Interviewer: The target is the [SSU ribosomal protein S18P]-alanine acetyltransferase from Syntrophobacteraceae: MVRQAEADDLERVAEIERLSFPNPWTPYYLENALKDFFLVYDDGQRVQGYLAATCRDEDYKATILKVAVHPEARGRGIASELVREALEAFHRRGIKNVDLDVKIISAGAVHLYEKFGFRIQRMVTVDVDDTSFLVMKKELEP

The starting design is a 71-residue minibinder: MELEYYFIERIARQYLPMAKKQGPDSVLILKLKVPEDGEEFYHVVILPAKGNELIVKVKFRDKTKEFRLPI

Folding the sequences together gives this model.
């Protein structure tokens, strides 16, 4: 079940962060992210995934910052449910454009976003390590 | 055509560990290339953290912008 994140969820979110990313968000950053758009997937026993975003209602825009699922819970459609619920919430808020960036090597994430109608806008390559990021965008219908 | 600064901010955050490995007074310089801009690039300078903030300076063409990131 997808629900709004609460402060008590952040210890579990931090655990999923450490298992999913080499540069996990700090506890300080997680606490600040809660002040904006932050969803968790709770399976009735534990939080197994999350989605964080920023909403700029004055610009009718949202940016998905991260989506992650605990490794042991992957393959059950959790990331898809998080993205679906986020897009529905953005639509209810009057958001018209949703964007994000994702590393090109994260093929699963790229496929997920393409399934939801995100389109690649441009690629950005960083010189120090040749890492490429995809900037993807989806327009929401009125 | 220009990248929005919050994307540049998010990319810069990914390199915070690299900047930290060089020491507390180290400056990390990144070049962000977008194929549609040809030979041009965003010159991104990540300055050492001061307290719980980073200062990032971005130059593209004749424009310069500075912003602060919470750590």
């Amino acid at each position: 079940m997808v629900r709004q994140a609460e402060a008590d969820d952040l210890e579990r979110v931090a655990e999923i962060e450490r298992l999913s990313f080499p540069n996990p968000w700090t506890p300080y950053y997680l606490e600040n992210a809660l002040k904006d758009f932050f969803l968790v997937y709770d399976d009735g026993q534990r939080v197994q995934g999350y989605l964080a975003a920023t909403c700029r209602d004055e610009d009718y825009k949202a940016t998905i910052l991260k989506v992650a699922v605990h490794p042991e819970a992957r393959g059950r459609g959790i990331a898809s449910e998080l993205v679906r619920e986020a897009l529905e919430a953005f639509h209810r808020r009057g958001i018209k454009n949703v964007d994000l960036d994702v590393k090109i090597i994260s093929a699963g994430a790229v496929h997920l976003y393409e399934k939801f109608g995100f389109r690649i806008q441009r690629m950005v390559t960083v010189d120090v390590d040749d890492t490429s990021f995809l900037v993807m965008k989806k327009e929401l219908e009125p | 055509m220009e990248l929005e600064y919050y994307f540049i901010e998010r990319i810069a955050r990914q390199y915070l560990p690299m900047a930290k490995k060089q020491g507390p007074d180290s400056v990390l310089i990144l070049k962000l290339k977008v194929p549609e801009d040809g030979e041009e690039f965003y010159h991104v300078v990540i300055l050492p953290a001061k307290g719980n903030e980073l200062i990032v300076k971005v130059k593209f063409r004749d424009k310069t912008k500075e912003f602060r990131l919470p750590i």

Where do they meet?

Designer: Every structure and outcome here is computed rather than measured. The binder's first helix lies across the target's sheet, with Phe7 against target Val135, Arg10 salt-bridged to target Asp101, and Tyr15 on target Val126 and Val128. The binder's first strand pairs with the target's backbone at Thr125 and Asp127. Each mutant is built on, and compared with, the best design so far, the incumbent.

Interviewer: Could E4R with M18Q give the binder a tighter hold on the target?

Designer: No, a looser hold is predicted. Binder Glu4 forms a salt bridge with target Lys61. Arginine pairs with target Asp99 instead, but brings positive charge near target Arg56 and Lys61. Binder Gln18 also gives up most of methionine's contact with target Val128. Either change could be responsible.

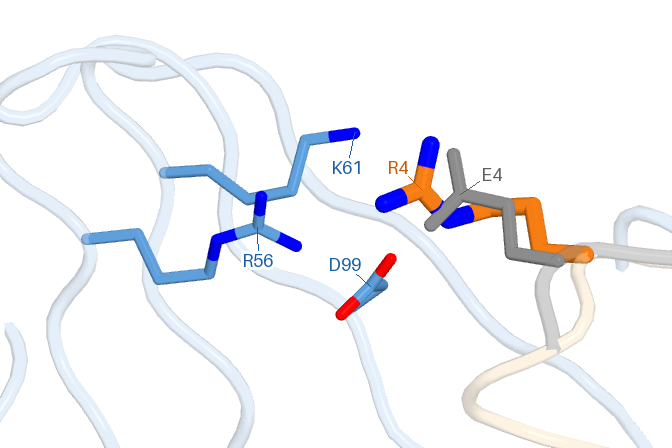
E4R is shown with the old side chain gray, the new one orange, and target Arg56, Lys61 and Asp99 blue. The close-ups each come from a single predicted structure, whose polar contacts are dashed; the description keeps to bonds found in a majority of the models.

Interviewer: Do E4K and R10M push affinity up or down?

Designer: Far down, in the prediction, and the mutant has no reliable placement. Lysine cannot keep the salt bridge to target Lys61, nor methionine the one to target Asp101, so losing both is a plausible cause.

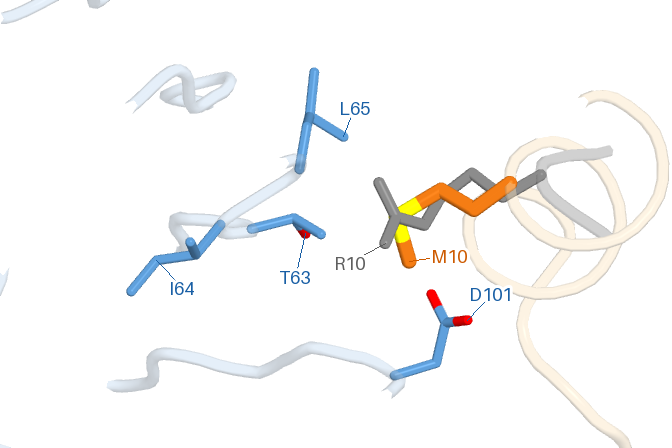
R10M is shown beside target Thr63, Leu65 and Asp101.

Interviewer: Do K31N, P35V and T64V bring about stronger binding than the incumbent's?

Designer: Yes, stronger binding is predicted, and all three carry forward. Binder Asn31 keeps the backbone bonds to target Asp127 and adds a side-chain hydrogen bond. Binder Pro35 rests against target Met123, whereas valine, which has the amide hydrogen proline lacks, bonds to its backbone. Binder position 64 makes no lasting contact either way. Better strand pairing may explain the gain, though no mutation is tested alone.

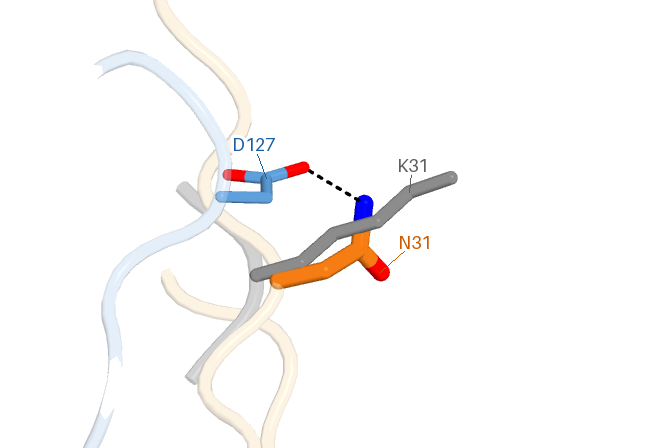
K31N is shown beside target Asp127.

Interviewer: What is the impact of P17Y and I71K on binding strength?

Designer: Predicted strength is about the same, so the incumbent stays. Binder Tyr17 sits against target Asn23, which proline only grazes, while Lys71 loses isoleucine's faint contact with target Thr26 and Tyr28. These small changes may cancel or simply matter little here.

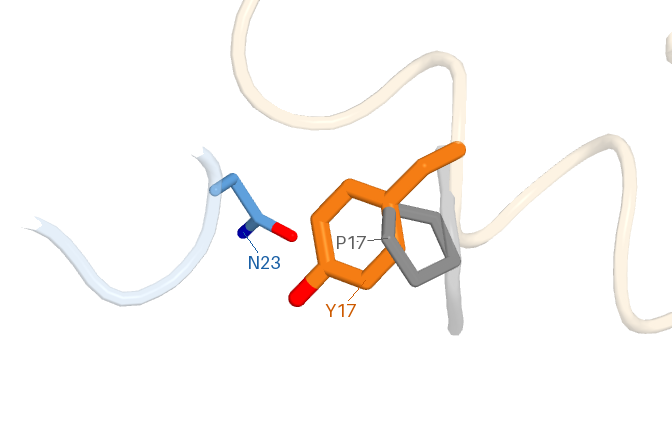
P17Y is shown beside target Asn23.

Interviewer: Could Q14E with P17Y tighten the hold?

Designer: No, the modelled hold is looser. Binder Glu14 keeps glutamine's backbone hydrogen bond to target Asn23 and gains a salt bridge with target Lys103. Tyr17, like proline, only brushes that asparagine, and binder Glu9 loses its packing against target Tyr29. The contacts don't clearly explain the decline.

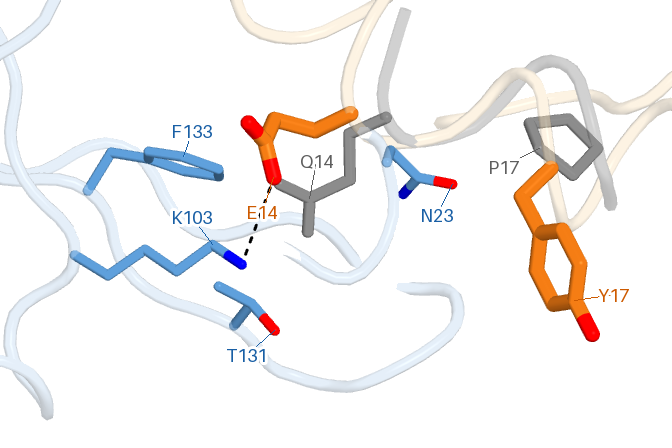
Q14E and P17Y are shown with target Asn23, Lys103 and Phe133.

Interviewer: Which way do R10K and L32F move affinity?

Designer: Sharply down, by the prediction. Binder Lys10 keeps the salt bridge to target Asp101 but lacks arginine's contact with target Phe133, and binder Glu9 lets go of target Tyr29. Binder Phe32 touches target Val124 and Val126, just as leucine does. Arginine's broad, flat tip may matter, or the new ring may be too bulky.

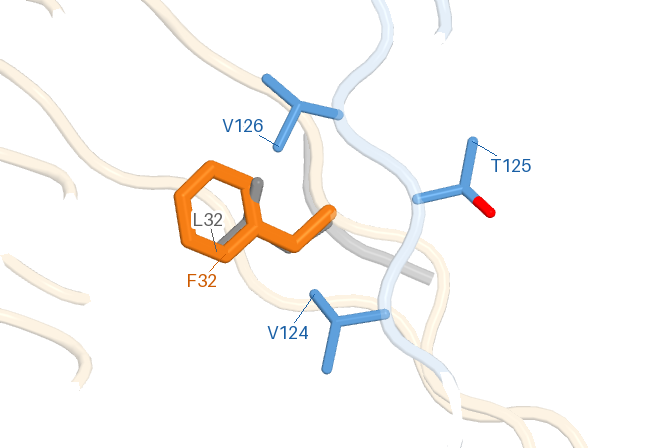
L32F is shown beside target Val124, Thr125 and Val126.

Interviewer: Do L30R and I71L produce stronger binding than the incumbent's?

Designer: No, predicted binding weakens greatly, with no dependable bound arrangement. In the incumbent, Leu30 lies against target Val126 and Val128, while Ile71 hardly reaches the target. Putting a charge against those nonpolar valines seems the likelier problem.

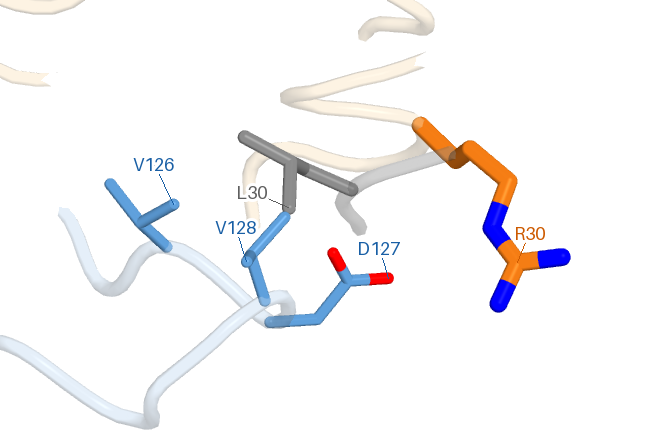
L30R is shown beside target Val126, Asp127 and Val128.

Interviewer: How do Q22K, P70R and I71K affect binding strength?

Designer: Computed strength decreases. Unlike proline, binder Arg70 packs against target Tyr28 and hydrogen-bonds to it, but neither new lysine finds a steady partner. Binder Phe7 shifts from target Val124 and Phe133 toward Asp99 and Leu100, and binder Glu9 loses its hydrogen bond to target Tyr29. Those changes along the helix may outweigh the new contact.

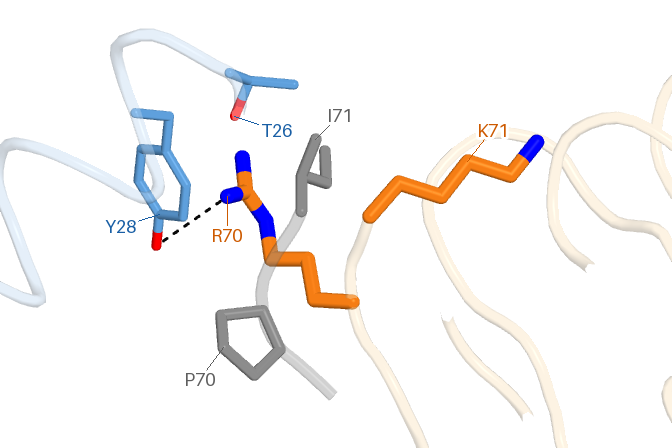
P70R and I71K are shown with target Thr26 and Tyr28.

Interviewer: Could F7E, I11F and V35Y give a tighter hold?

Designer: No, a far looser one is expected. Binder Phe7 covers target Asp101, Val124, Phe133 and Val135. Glutamate keeps only Val135 of these, though it pairs with target Arg122. Binder Phe11 adds contact with target Val124, and Tyr35 with target Met123, but these apparently cannot offset trading a ring for a charge on a largely nonpolar patch.

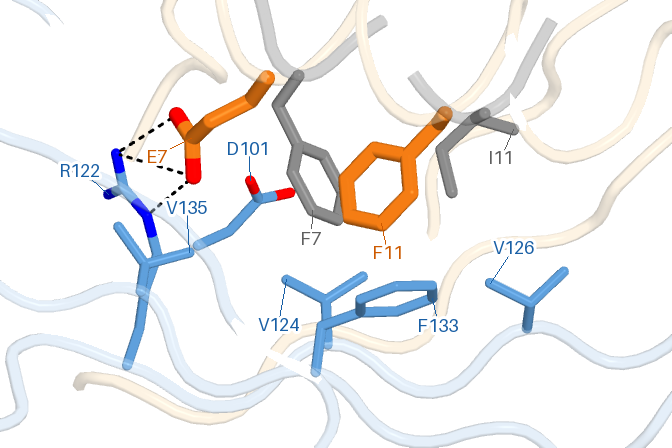
F7E and I11F are shown with target Arg122, Val124, Phe133 and Val135.

Interviewer: In your view, do Q14E and P70R push affinity up or down?

Designer: Up, in the prediction, and both join the incumbent. Binder Glu14 adds a salt bridge with target Lys103 and packing against target Phe133. Arg70 only skims target Tyr29, where proline has no steady contact. The salt bridge is a tempting explanation, but each mutation also appears in an earlier mutant that fares worse, so the accompanying changes seem to matter.

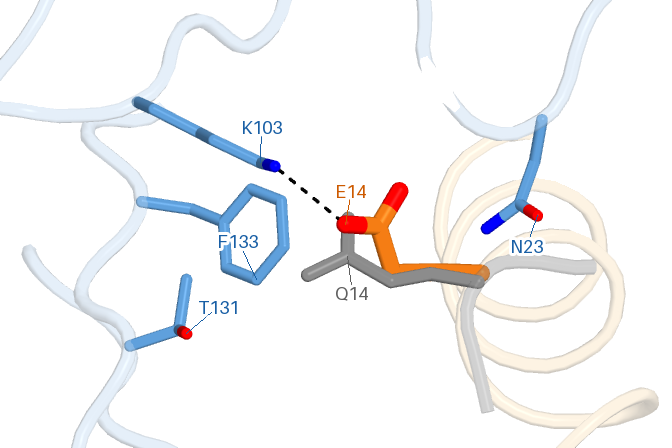
Q14E is shown beside target Asn23, Lys103 and Phe133.

Interviewer: On this incumbent, do P17Y and I71K bring about stronger binding?

Designer: No, modelled binding weakens greatly, although the same pair is neutral on the previous incumbent. Binder Tyr17 again settles against target Asn23, and position 71 swaps a faint touch on target Tyr28 for one on Thr26. The cost may lie elsewhere: binder Phe7 leaves target Val124 and Phe133, and Glu9 stops packing against target Tyr29.

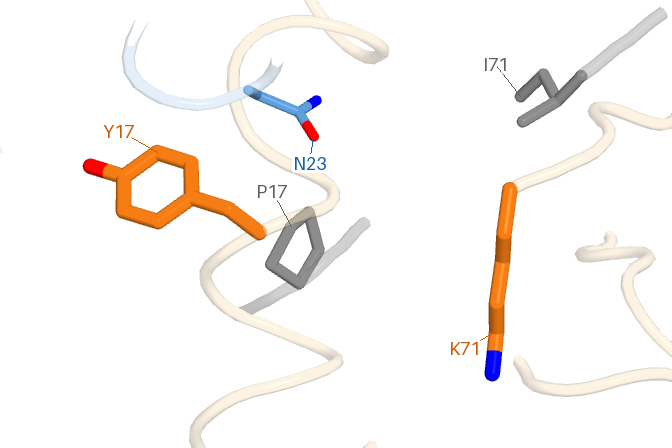
P17Y and I71K are shown with target Asn23.

Interviewer: What do Y6E and E9D do to binding strength?

Designer: Predicted strength increases, and both are kept. Binder Tyr6 lies on target Thr63, Asp99 and Leu100. Glutamate salt-bridges to target Arg56, hydrogen-bonds to Thr54 and packs against Thr63 and Leu65. The shorter binder Asp9 loses packing on target Tyr29 but retains the hydrogen bond. An acid plausibly suits the basic, polar corner around Arg56, though the two mutations aren't separated.

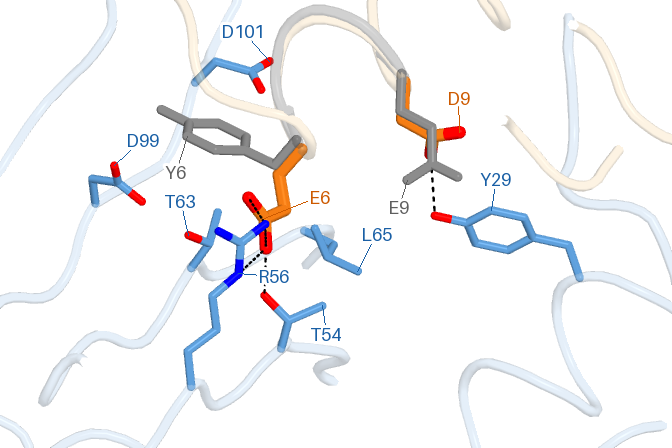
Y6E and E9D are shown with target Tyr29, Thr54, Arg56, Thr63 and Leu65.

Interviewer: Could Y5W, Y15N and K33R tighten the binder's hold?

Designer: No, the computed hold is much looser. Binder Tyr15 spans target Val126, Val128 and Asp129, hydrogen-bonding to the last, while asparagine scarcely reaches that loop. Binder Trp5 gains contact with target Thr54, and Arg33 preserves the backbone bond to target Thr125. Losing the tyrosine looks the likeliest cause.

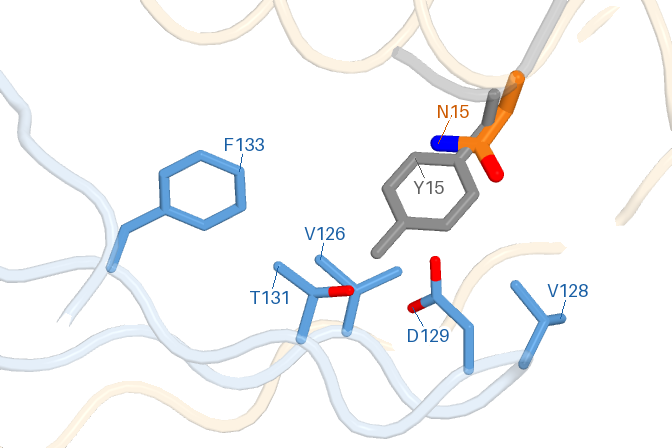
Y15N is shown beside target Val126, Val128 and Asp129.

Interviewer: Do I11T and L32F raise or lower affinity?

Designer: They lower predicted affinity a great deal. Binder position 11 still meets target Phe133, and position 32 target Val124 and Val126, so their contacts explain little. Threonine is smaller and more polar than isoleucine, and phenylalanine bulkier than leucine, so the fit may suffer. Binder Glu6 also loses its hydrogen bond to target Thr54.

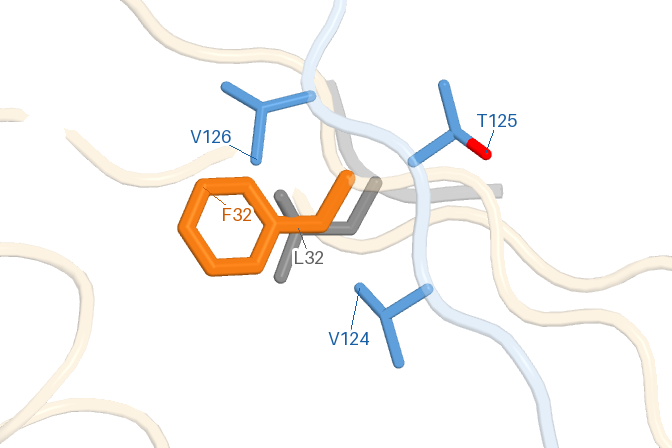
L32F is shown with target Val124, Thr125 and Val126.

Interviewer: Do F7K and R70L yield stronger binding than the incumbent's?

Designer: No, binding is expected to be far weaker, and the mutant cannot be placed with confidence. Lysine replaces the ring that covers target Val124, Phe133 and Val135, and leucine replaces an arginine that now rests on target Tyr28. Taken with the F7E mutant, this suggests that neither charge suits binder position 7.

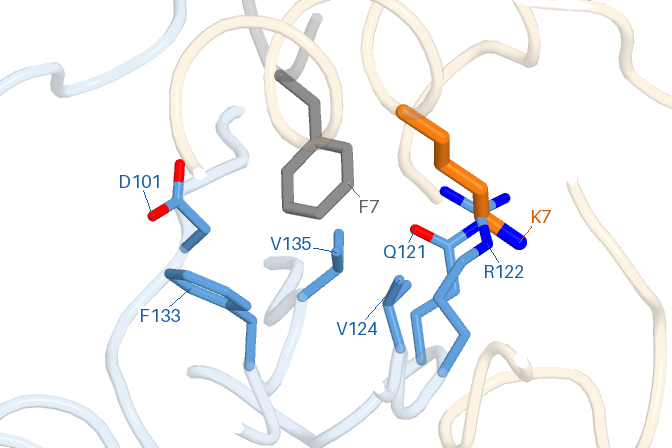
F7K, laid onto the incumbent's pose, is shown with target Asp101, Val124, Phe133 and Val135.

Interviewer: What is the impact of R10G and N31E?

Designer: Predicted binding strength falls steeply, leaving no trustworthy pose. Glycine removes the side chain that pairs with target Asp101 and may destabilize the binder's helix. Glutamate would put an acid beside target Asp127, where asparagine makes a hydrogen bond. Both could hurt.

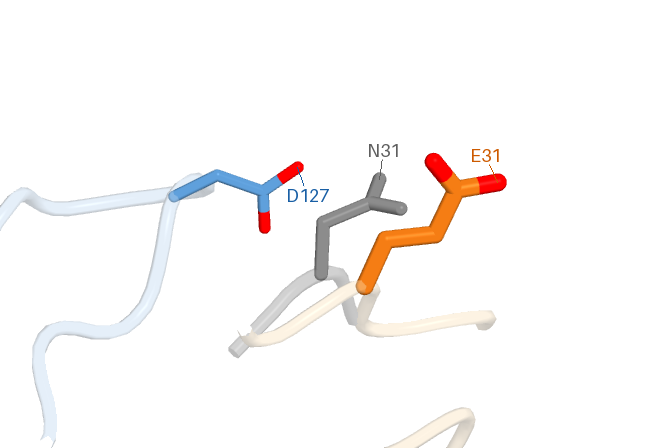
N31E, laid onto the incumbent's pose, is shown with target Asp127.

Interviewer: Could Y15Q and I71Y give a tighter hold?

Designer: No, the modelled hold is far looser. Binder Gln15 only grazes target Val126, Val128 and Asp129 and lacks tyrosine's hydrogen bond, while Tyr71 loses the backbone bond to target Thr26. As with Y15N, an amide seems a poor substitute for the ring.

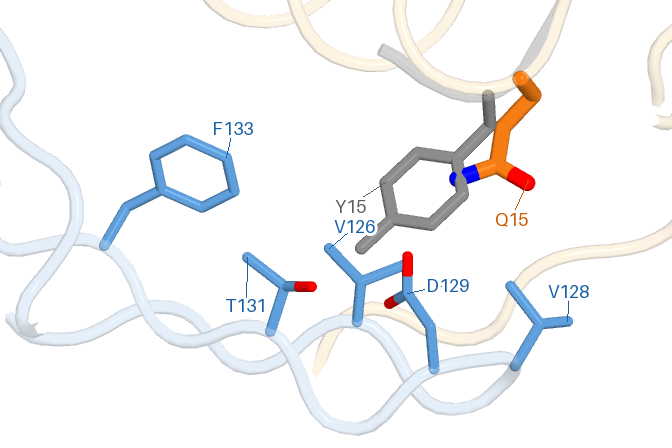
Y15Q is shown beside target Val126, Val128 and Asp129.

Interviewer: Do F7A, E14Q and V35R push affinity up or down?

Designer: Far down, according to the prediction. Of phenylalanine's partners, binder Ala7 reaches only target Val135. Gln14 gives up the salt bridge with target Lys103, while Arg35 keeps the backbone bond to target Met123. Lost packing and lost charge pairing may both contribute, and the incumbent stays.

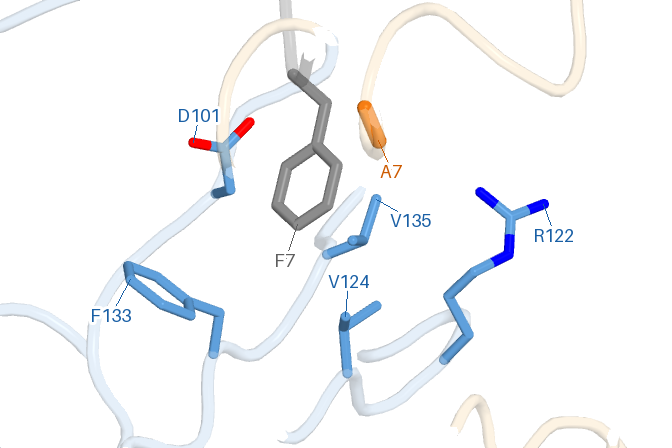
F7A is shown beside target Asp101, Val124, Phe133 and Val135.

Interviewer: Which design comes out best overall?

Designer: The one carrying Y6E, E9D, Q14E, K31N, P35V, T64V and P70R. It is predicted to bind far better than the start, with a confidently modelled interface: MELEYEFIDRIAREYLPMAKKQGPDSVLILNLKVVEDGEEFYHVVILPAKGNELIVKVKFRDKVKEFRLRI

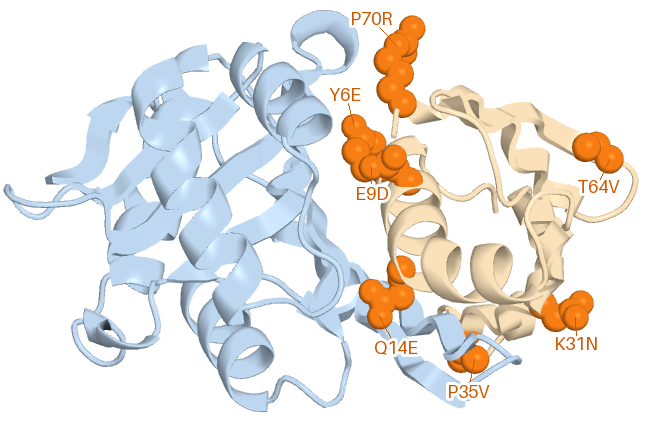
The final complex is shown with the target pale blue, the binder pale orange, and side chains that differ from the start as orange spheres.

Interviewer: So what does this target want from a binder?

Designer: The mutations come in groups, so each position's role is an inference. The predictions favor a nonpolar center over target Val124, Val126, Val128, Phe133 and Val135. The binder supplies it with aromatic rings at Phe7 and Tyr15 and aliphatic side chains at Ile11, Leu30 and Leu32. Alongside, they favor backbone pairing from binder positions 31, 33 and 35 to target Asp127, Thr125 and Met123, with a neutral hydrogen-bonding side chain at 31 and a free backbone amide at 35.

Around that center, they favor complementary charges: binder Arg10 for target Asp101, and binder Glu4, Glu6 and Glu14 for target Lys61, Arg56 and Lys103, respectively. An acid at binder position 9 can hydrogen-bond to target Tyr29.

They disfavor mutants that put a charge at binder position 7 or 30, shrink 7 or 15, replace Arg10, or enlarge Leu32 to phenylalanine. Extra contacts at the rim appear to be worth little when Phe7 slips off its patch.